Side-chain swaps in a minibinder against a nuclear transport factor 2 family protein

The starting design is a 63-residue minibinder, modelled against a nuclear transport factor 2 family protein from Propionibacteriales.

Target sequence: MSTAPRLAPVKSRPAPRTPDALGAELVDRLHARDVDGLVALYEPSAVLELPDGSVATGHDEIRAFYERTLSRHAAVRAGVQRRPLVQGDLALTTTVLPRSAGAGGATCEVARRQPDGTWRWIIDRPSVR

Starting binder: SDYYSADEQNELLKEVYPDEADKIESYFNKLKKEYPDLSDEELFAAMMKKFKIPMGGVRFLDD

Predicted structure:
């Protein structure tokens, strides 16, 4: 039972309604430096692998990563998504970089369809060593 | 540095979508001919839109 009314204001950006929209929204929200919006792309218990190989679990730790990352003025790089591989309420999403991008090659994320039809990431391995 | 050169873009799209490679090359050349003043960023966006290929984010390729 939800105690929050459905009419409560939501974030100004539409929630992603396809699994591939998650990656596109990530790029836009990184450019906008929108940490709240970045965290909103994840389920509250999602896991995100960090560049050092450790794992951020849940919104608080994922927020801390994005706050730290944006404070370092790290470059945001856009890549090309493969078409998502969808089975039921799960999707595998992957973004590919050119070989000229140094250590980067591809990402791997699992997204899950929410009860309202939007999608959020539950597992995110965003870097290739 | 958010986007790659037009040639890198074209090669990446063909690599990721090899079954579309001839169409990708043809449309890329068409855009360059019809709109020679498009920036690399604009060209990339137009290609992604034409082929309904979503952009994705890669966080923080560093040093």
């Amino acid at each position: 039972m939800s105690t929050a009314p459905r009419l409560a204001p939501v974030k100004s950006r539409p929630a992603p309604r396809t699994p591939d929209a998650l990656g596109a929204e990530l790029v836009d929200r990184l450019h906008a430096r929108d940490v709240d919006g970045l965290v909103a792309l994840y389920e509250p218990s999602a896991v995100l692998e960090l560049p050092d190989g450790s794992v951020a679990t849940g919104h608080d730790e994922i927020r801390a990563f994005y706050e730290r990352t944006l404070s370092r003025h790290a470059a945001v790089r856009a890549g090309v998504q493969r078409r998502p591989l969808v089975q039921g309420d799960l999707a595998l999403t992957t973004t590919v970089l050119p070989r000229s991008a140094g250590a980067g090659g591809a990402t791997c994320e699992v997204a899950r369809r929410q009860p309202d039809g939007t999608w959020r990431w539950i597992i995110d391995r965003p870097s290739v060593r | 540095s958010d986007y790659y050169s037009a040639d890198e873009q074209n090669e990446l799209l063909k690599e990721v979508y090899p079954d579309e490679a001839d169409k990708i090359e043809s449309y890329f050349n068409k855009l360059k001919k019809e709109y020679p003043d498009l920036s690399d960023e604009e060209l990339f966006a137009a290609m992604m839109k034409k082929f309904k290929i979503p952009m994705g984010g890669v966080r923080f390729l560093d040093d």

The binder sits on the target in two ways. Its helical body gathers Leu12, Leu13, Val16, Tyr17, Phe44 and Met48 around target Val80. Near its C-terminus, a strand pairs with the backbone of target Arg77 and Gly79, while binder Arg59 forms salt bridges with target Glu109 and Asp124.

All structures and outcomes here come from computer prediction, with nothing measured in the lab. Each candidate is made by swapping binder residues in the current lead, meaning the best design so far, and is compared with it.

1. Glu8→Phe with Val16→Lys comes out behind in the prediction. In the lead, Glu8 hydrogen-bonds to target Ser100, and Val16 rests against target Val80, Arg82 and Val96. The candidate cannot be placed reliably, so its contacts are unknown. Phenylalanine cannot supply that hydrogen bond, and lysine would bring positive charge beside an arginine, so either could be responsible.

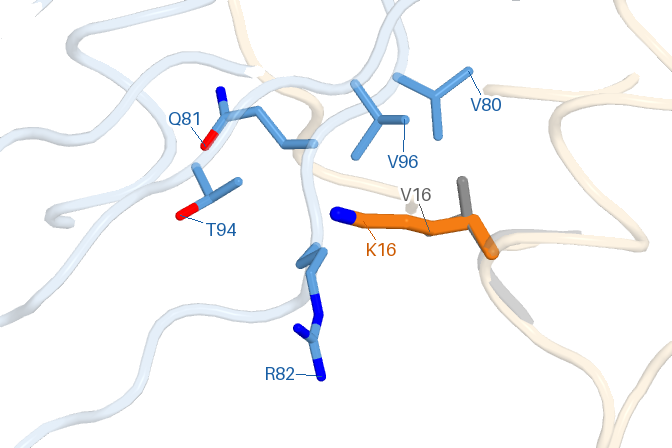
Val16→Lys laid onto the earlier pose near target Val80, Arg82 and Val96, with the old side chain gray, the new one orange and target residues blue. These views use one predicted model apiece and draw its polar contacts as dashes; the text counts only contacts that most of the models share.

2. Ile53→Gly with Gly56→Tyr is predicted to impair binding. Ile53 only grazes target Val80 and Gln81, while Gly56 pairs with the backbone of target Gly79. No dependable pose emerges. A ring may not fit at position 56, and a new glycine may loosen the preceding loop.

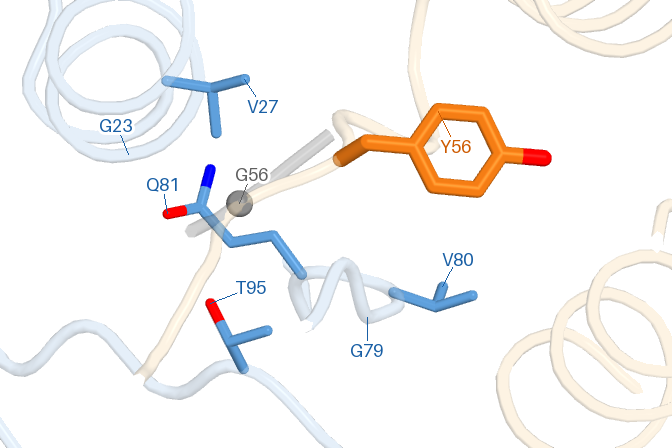
Gly56→Tyr, with target Gly23, Val27, Gly79 and Thr95.

3. Tyr17→Phe with Pro54→Glu comes out far behind in the prediction. Tyr17 touches target Val80 and Arg83 and hydrogen-bonds to the Gln81 backbone, and Pro54 lies against target Asp20 and Gln81. The new arrangement is too uncertain to read, but removing the hydroxyl and putting an acid beside Asp20 are both plausible costs.

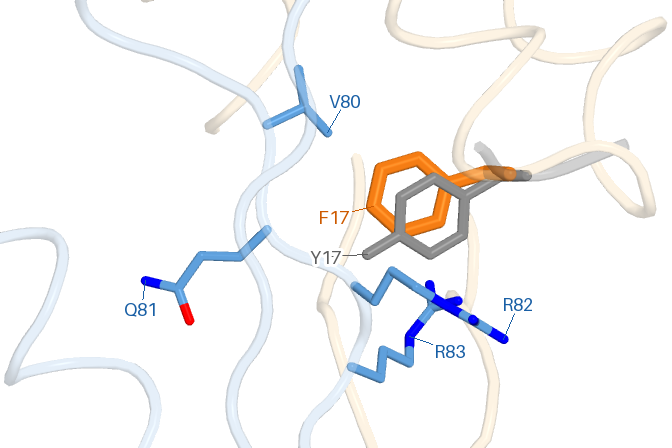
Tyr17→Phe laid onto the earlier pose, beside target Val80, Gln81 and Arg83.

4. Asp2→Asn with Tyr17→Glu comes out about level in the prediction, so the lead stays. Position 2 loses its backbone bond to target Ala78, and Glu17 trades the tyrosine's contacts for a salt bridge with target Arg99. The binder shifts, bringing its Glu25 and Phe28 against target Leu85. These gains may offset the losses.

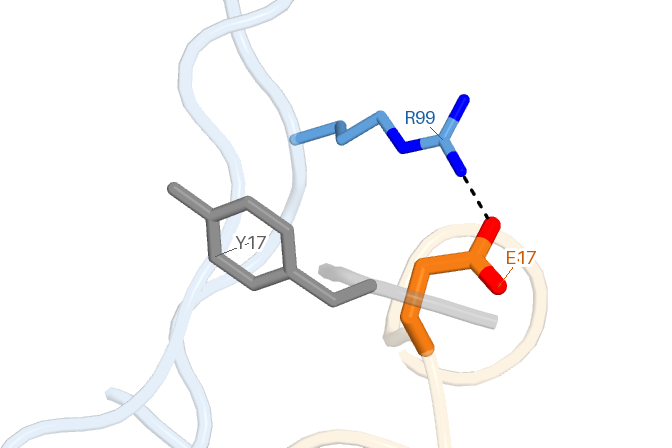
Tyr17→Glu and target Arg99, with the old binder laid onto the new pose.

5. Pro54→Ser with Gly57→Ala is predicted to improve binding, and both swaps are carried forward. Ser54 keeps the backbone pairing with target Gln81 and adds a hydrogen bond to target Asp20, which proline's side chain cannot make. Ala57 lightly brushes a largely nonpolar patch that includes target Leu26, Val27 and Leu30. Binder Glu20 also gains a salt bridge with target Arg83. Both swaps make chemical sense, but their shares cannot be separated.

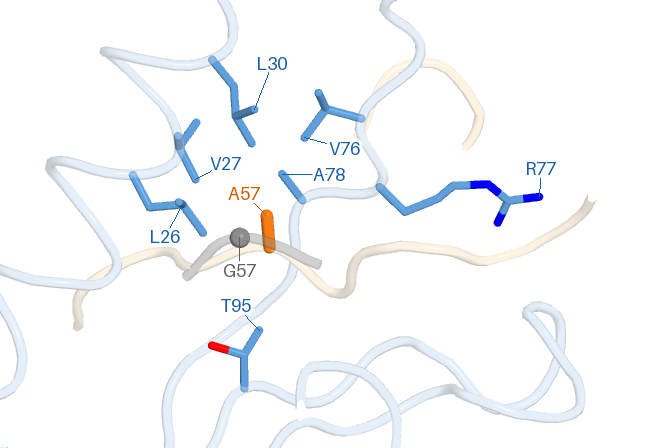
Gly57→Ala among target Leu26, Val27, Leu30 and Val76.

6. Lys52→Phe with Val58→Asp is predicted to impair binding severely. In the current lead, Lys52 hydrogen-bonds through its backbone to target Arg83, and Val58 nestles against target Leu97, Ala106 and Thr107. The candidate has no trustworthy pose. Burying a carboxylate in valine's place is a likely penalty, though Phe52 may contribute.

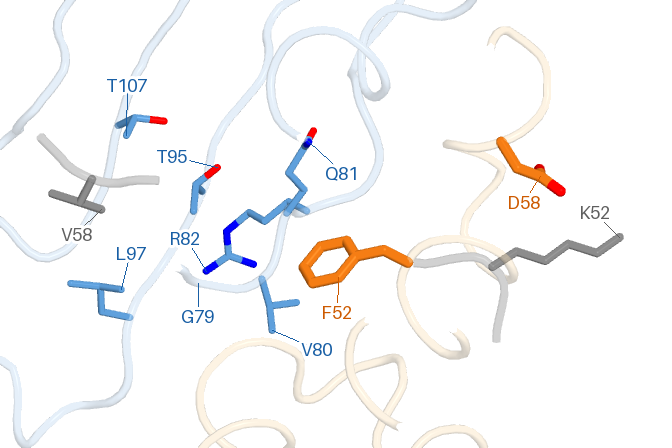
Val58→Asp and Lys52→Phe laid onto the earlier pose, with target Val80, Gln81, Leu97 and Thr107.

7. Tyr17→Glu, now alone, comes out behind in the prediction. The hydrogen bond to the target Gln81 backbone and the packing against Arg83 disappear. The binder adopts a different pose, with Glu17 scarcely reaching target Arg99. The salt bridge of candidate 4 does not return, suggesting that it depends on the surrounding sequence.

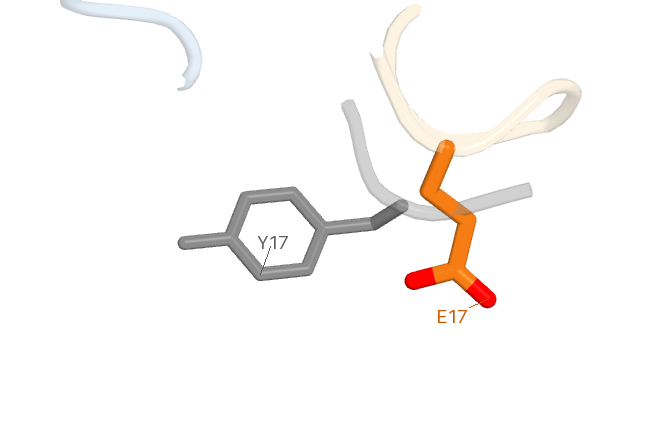
Tyr17→Glu with the old binder laid onto the new pose and no target residue near enough to draw.

8. Tyr4→Phe comes out ahead in the prediction and joins the lead. Where Tyr4 touches only target Pro98, Phe4 also reaches Arg77, Leu97 and Ala101. Binder Asp2 and Tyr3 engage target Ala78, although some bonds to target Arg83 are lost. Without its hydroxyl, the ring probably settles more easily onto this mostly nonpolar surface.

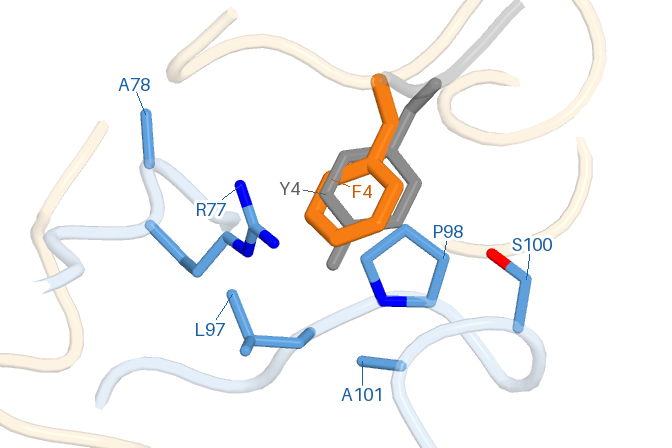
Tyr4→Phe, with target Arg77, Leu97, Pro98 and Ala101.

9. Arg59→Asp is predicted to impair binding. Arg59 bridges to target Glu109 and Asp124, hydrogen-bonds to Tyr42 and Tyr66, and pairs with the Pro126 backbone. Asp59 leaves that whole network and pairs with target Arg77 instead. A short acid is poorly matched to an acidic site, and the new salt bridge apparently does not compensate.

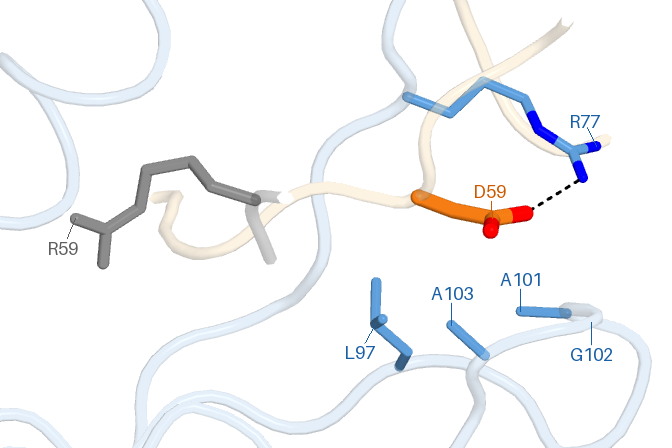
Arg59→Asp near target Arg77, Leu97 and Ala101, with the old binder laid onto the new pose.

10. With Val58→Met, the candidate comes out behind in the prediction. Methionine keeps the backbone bond to target Arg77 and the contacts with Leu97 and Ala106, but loses Gly105, Thr107 and Ser127. Binder Arg59 and Phe60 also lose backbone bonds to the target. Compact, β-branched valine seems to seat the strand better than a long, flexible side chain.

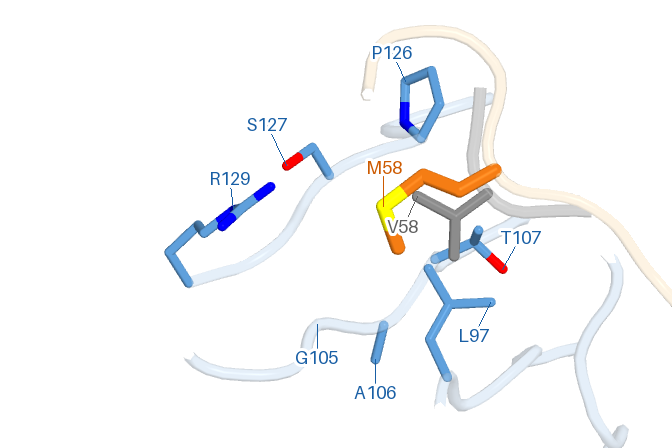
Val58→Met, with target Leu97, Ala106, Thr107 and Ser127.

11. Gly56→Gln falls far behind in the prediction. Glycine's backbone bond to target Gly79 cannot be assessed afterwards, because the complex is no longer modelled with confidence. Taken with candidate 2, this single swap suggests that there is little room here for a sizeable side chain, whether polar or aromatic.

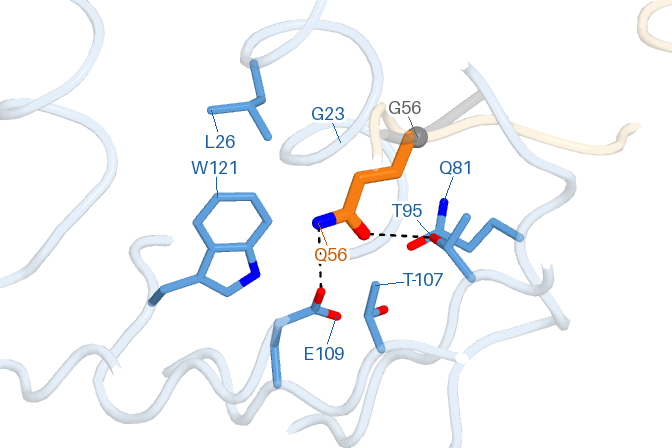
Gly56→Gln, with target Gly23, Leu26, Gln81 and Trp121.

12. Ser54→Gln with Ala57→Ile is predicted to impair binding. Gln54 stays against target Asp20 but no longer hydrogen-bonds to it. Ile57 packs more fully against target Val27, Val76 and Arg77, yet binder Arg59 loses its hydrogen bond to target Tyr42 and its packing against Tyr66. The extra bulk may nudge the strand, or the missing Asp20 bond may matter more.

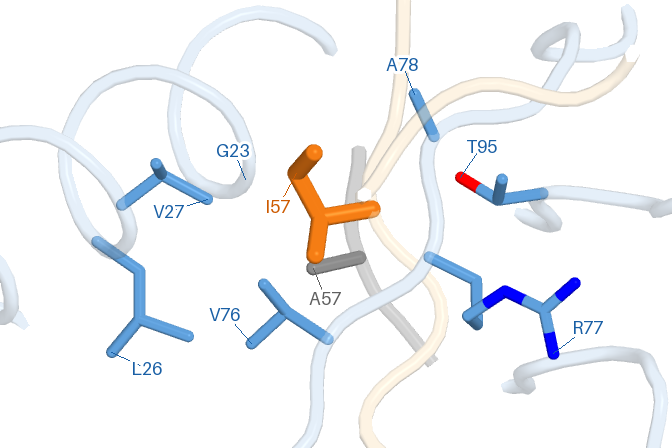
Ala57→Ile, with target Val27, Val76 and Arg77.

13. Leu12→Met with Phe60→Val comes out behind in the prediction. Met12 retains leucine's partners and adds target Gly79. Val60 keeps the backbone bond to target Ala75 but gives up the ring's contacts with Pro51, Phe65 and Pro126, and binder Val58 loses packing too. A looser C-terminal segment is a reasonable explanation, though neither swap is tested alone.

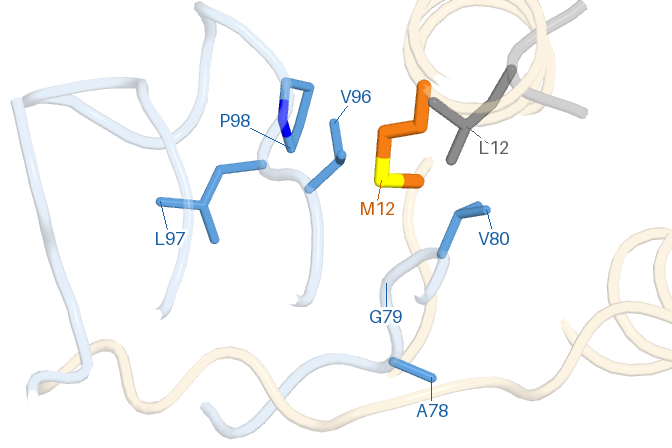
Leu12→Met, with target Gly79, Val80, Val96 and Pro98.

14. Ser1→Met with Asp19→Glu is predicted to improve binding, and this candidate becomes the current lead. Ser1 offers only a backbone hydrogen bond to target Arg77, whereas Met1 lies across target Val27, Leu30, Val76 and Ala78. Asp19 has no consistent partner, but the longer Glu19 forms a salt bridge with target Arg83. Binder Tyr3 gains a hydrogen bond to target His31, while binder Phe60 loses some packing. The benefit could come from the hydrophobic cover, the charge pair or both.

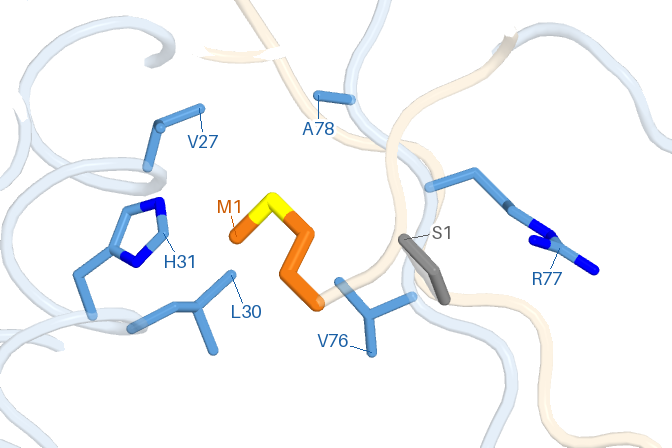
Ser1→Met near target Val27, Leu30, Val76 and Ala78, with the old binder laid onto the new pose.

15. Phe44→Ile with Phe60→Trp comes out far behind in the prediction. Phe44 covers target Ala78, Gly79 and Val80, while Ile44 makes no lasting contact. Trp60 reaches target Pro51 and Pro126 but loses the backbone bond to Ala75. Binder Tyr3 and Phe4 shed contacts as well, so the pair seems to disturb several parts of the interface.

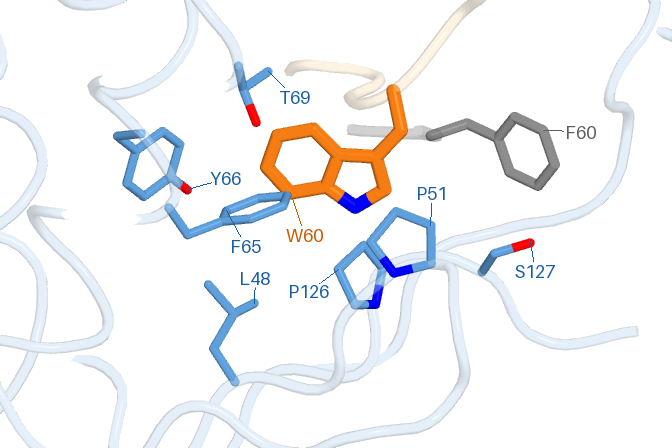
Phe60→Trp, with target Pro51, Phe65 and Pro126.

16. Phe4→Tyr is predicted to impair binding sharply. Both rings touch target Arg77, Leu97, Pro98 and Ala101, and the only loss is between binder Leu61 and target Thr69. The direction agrees with candidate 8, perhaps because partly burying a hydroxyl is costly, but the contacts do not explain so large a drop.

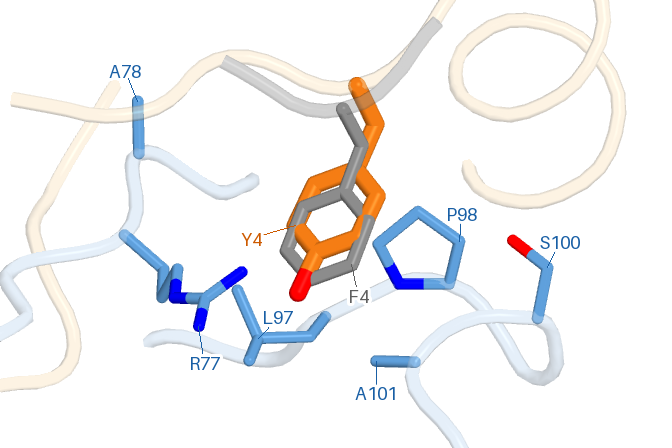
Phe4→Tyr, with target Arg77, Leu97, Pro98 and Ala101.

The best design overall is candidate 14, which carries Ser1→Met, Tyr4→Phe, Asp19→Glu, Pro54→Ser and Gly57→Ala. It comes out far ahead of the start in the prediction, and its interface is modelled with confidence.

Final binder: MDYFSADEQNELLKEVYPEEADKIESYFNKLKKEYPDLSDEELFAAMMKKFKISMGAVRFLDD

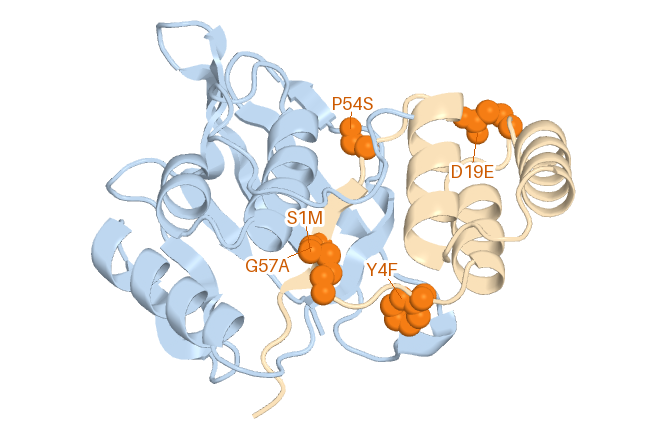
The final complex, with the target pale blue, the binder pale orange and side chains that differ from the start as orange spheres.

For this target, the predictions favor a slim binder strand that keeps its backbone pairing: glycine at 56, alanine at 57 and valine at 58, followed by an arginine at 59 that reaches target Glu109 and Asp124. Just before it, serine at 54 offers a hydrogen bond to target Asp20. At the other end, they favor phenylalanine over tyrosine at 4, along with a hydrophobic Met1 and a Glu19 long enough to meet target Arg83. The evidence for positions 1, 19, 54 and 57 comes only from paired swaps.

The favored design also keeps Tyr17 bonded to the target Gln81 backbone, nonpolar Leu12, Leu13, Phe44 and Met48 around target Val80, and phenylalanine at 60. The predictions argue against bulk at 56, a long or acidic side chain at 58 and charge reversal at 59, and they suggest caution with any swap that gains a local contact while unseating its neighbors.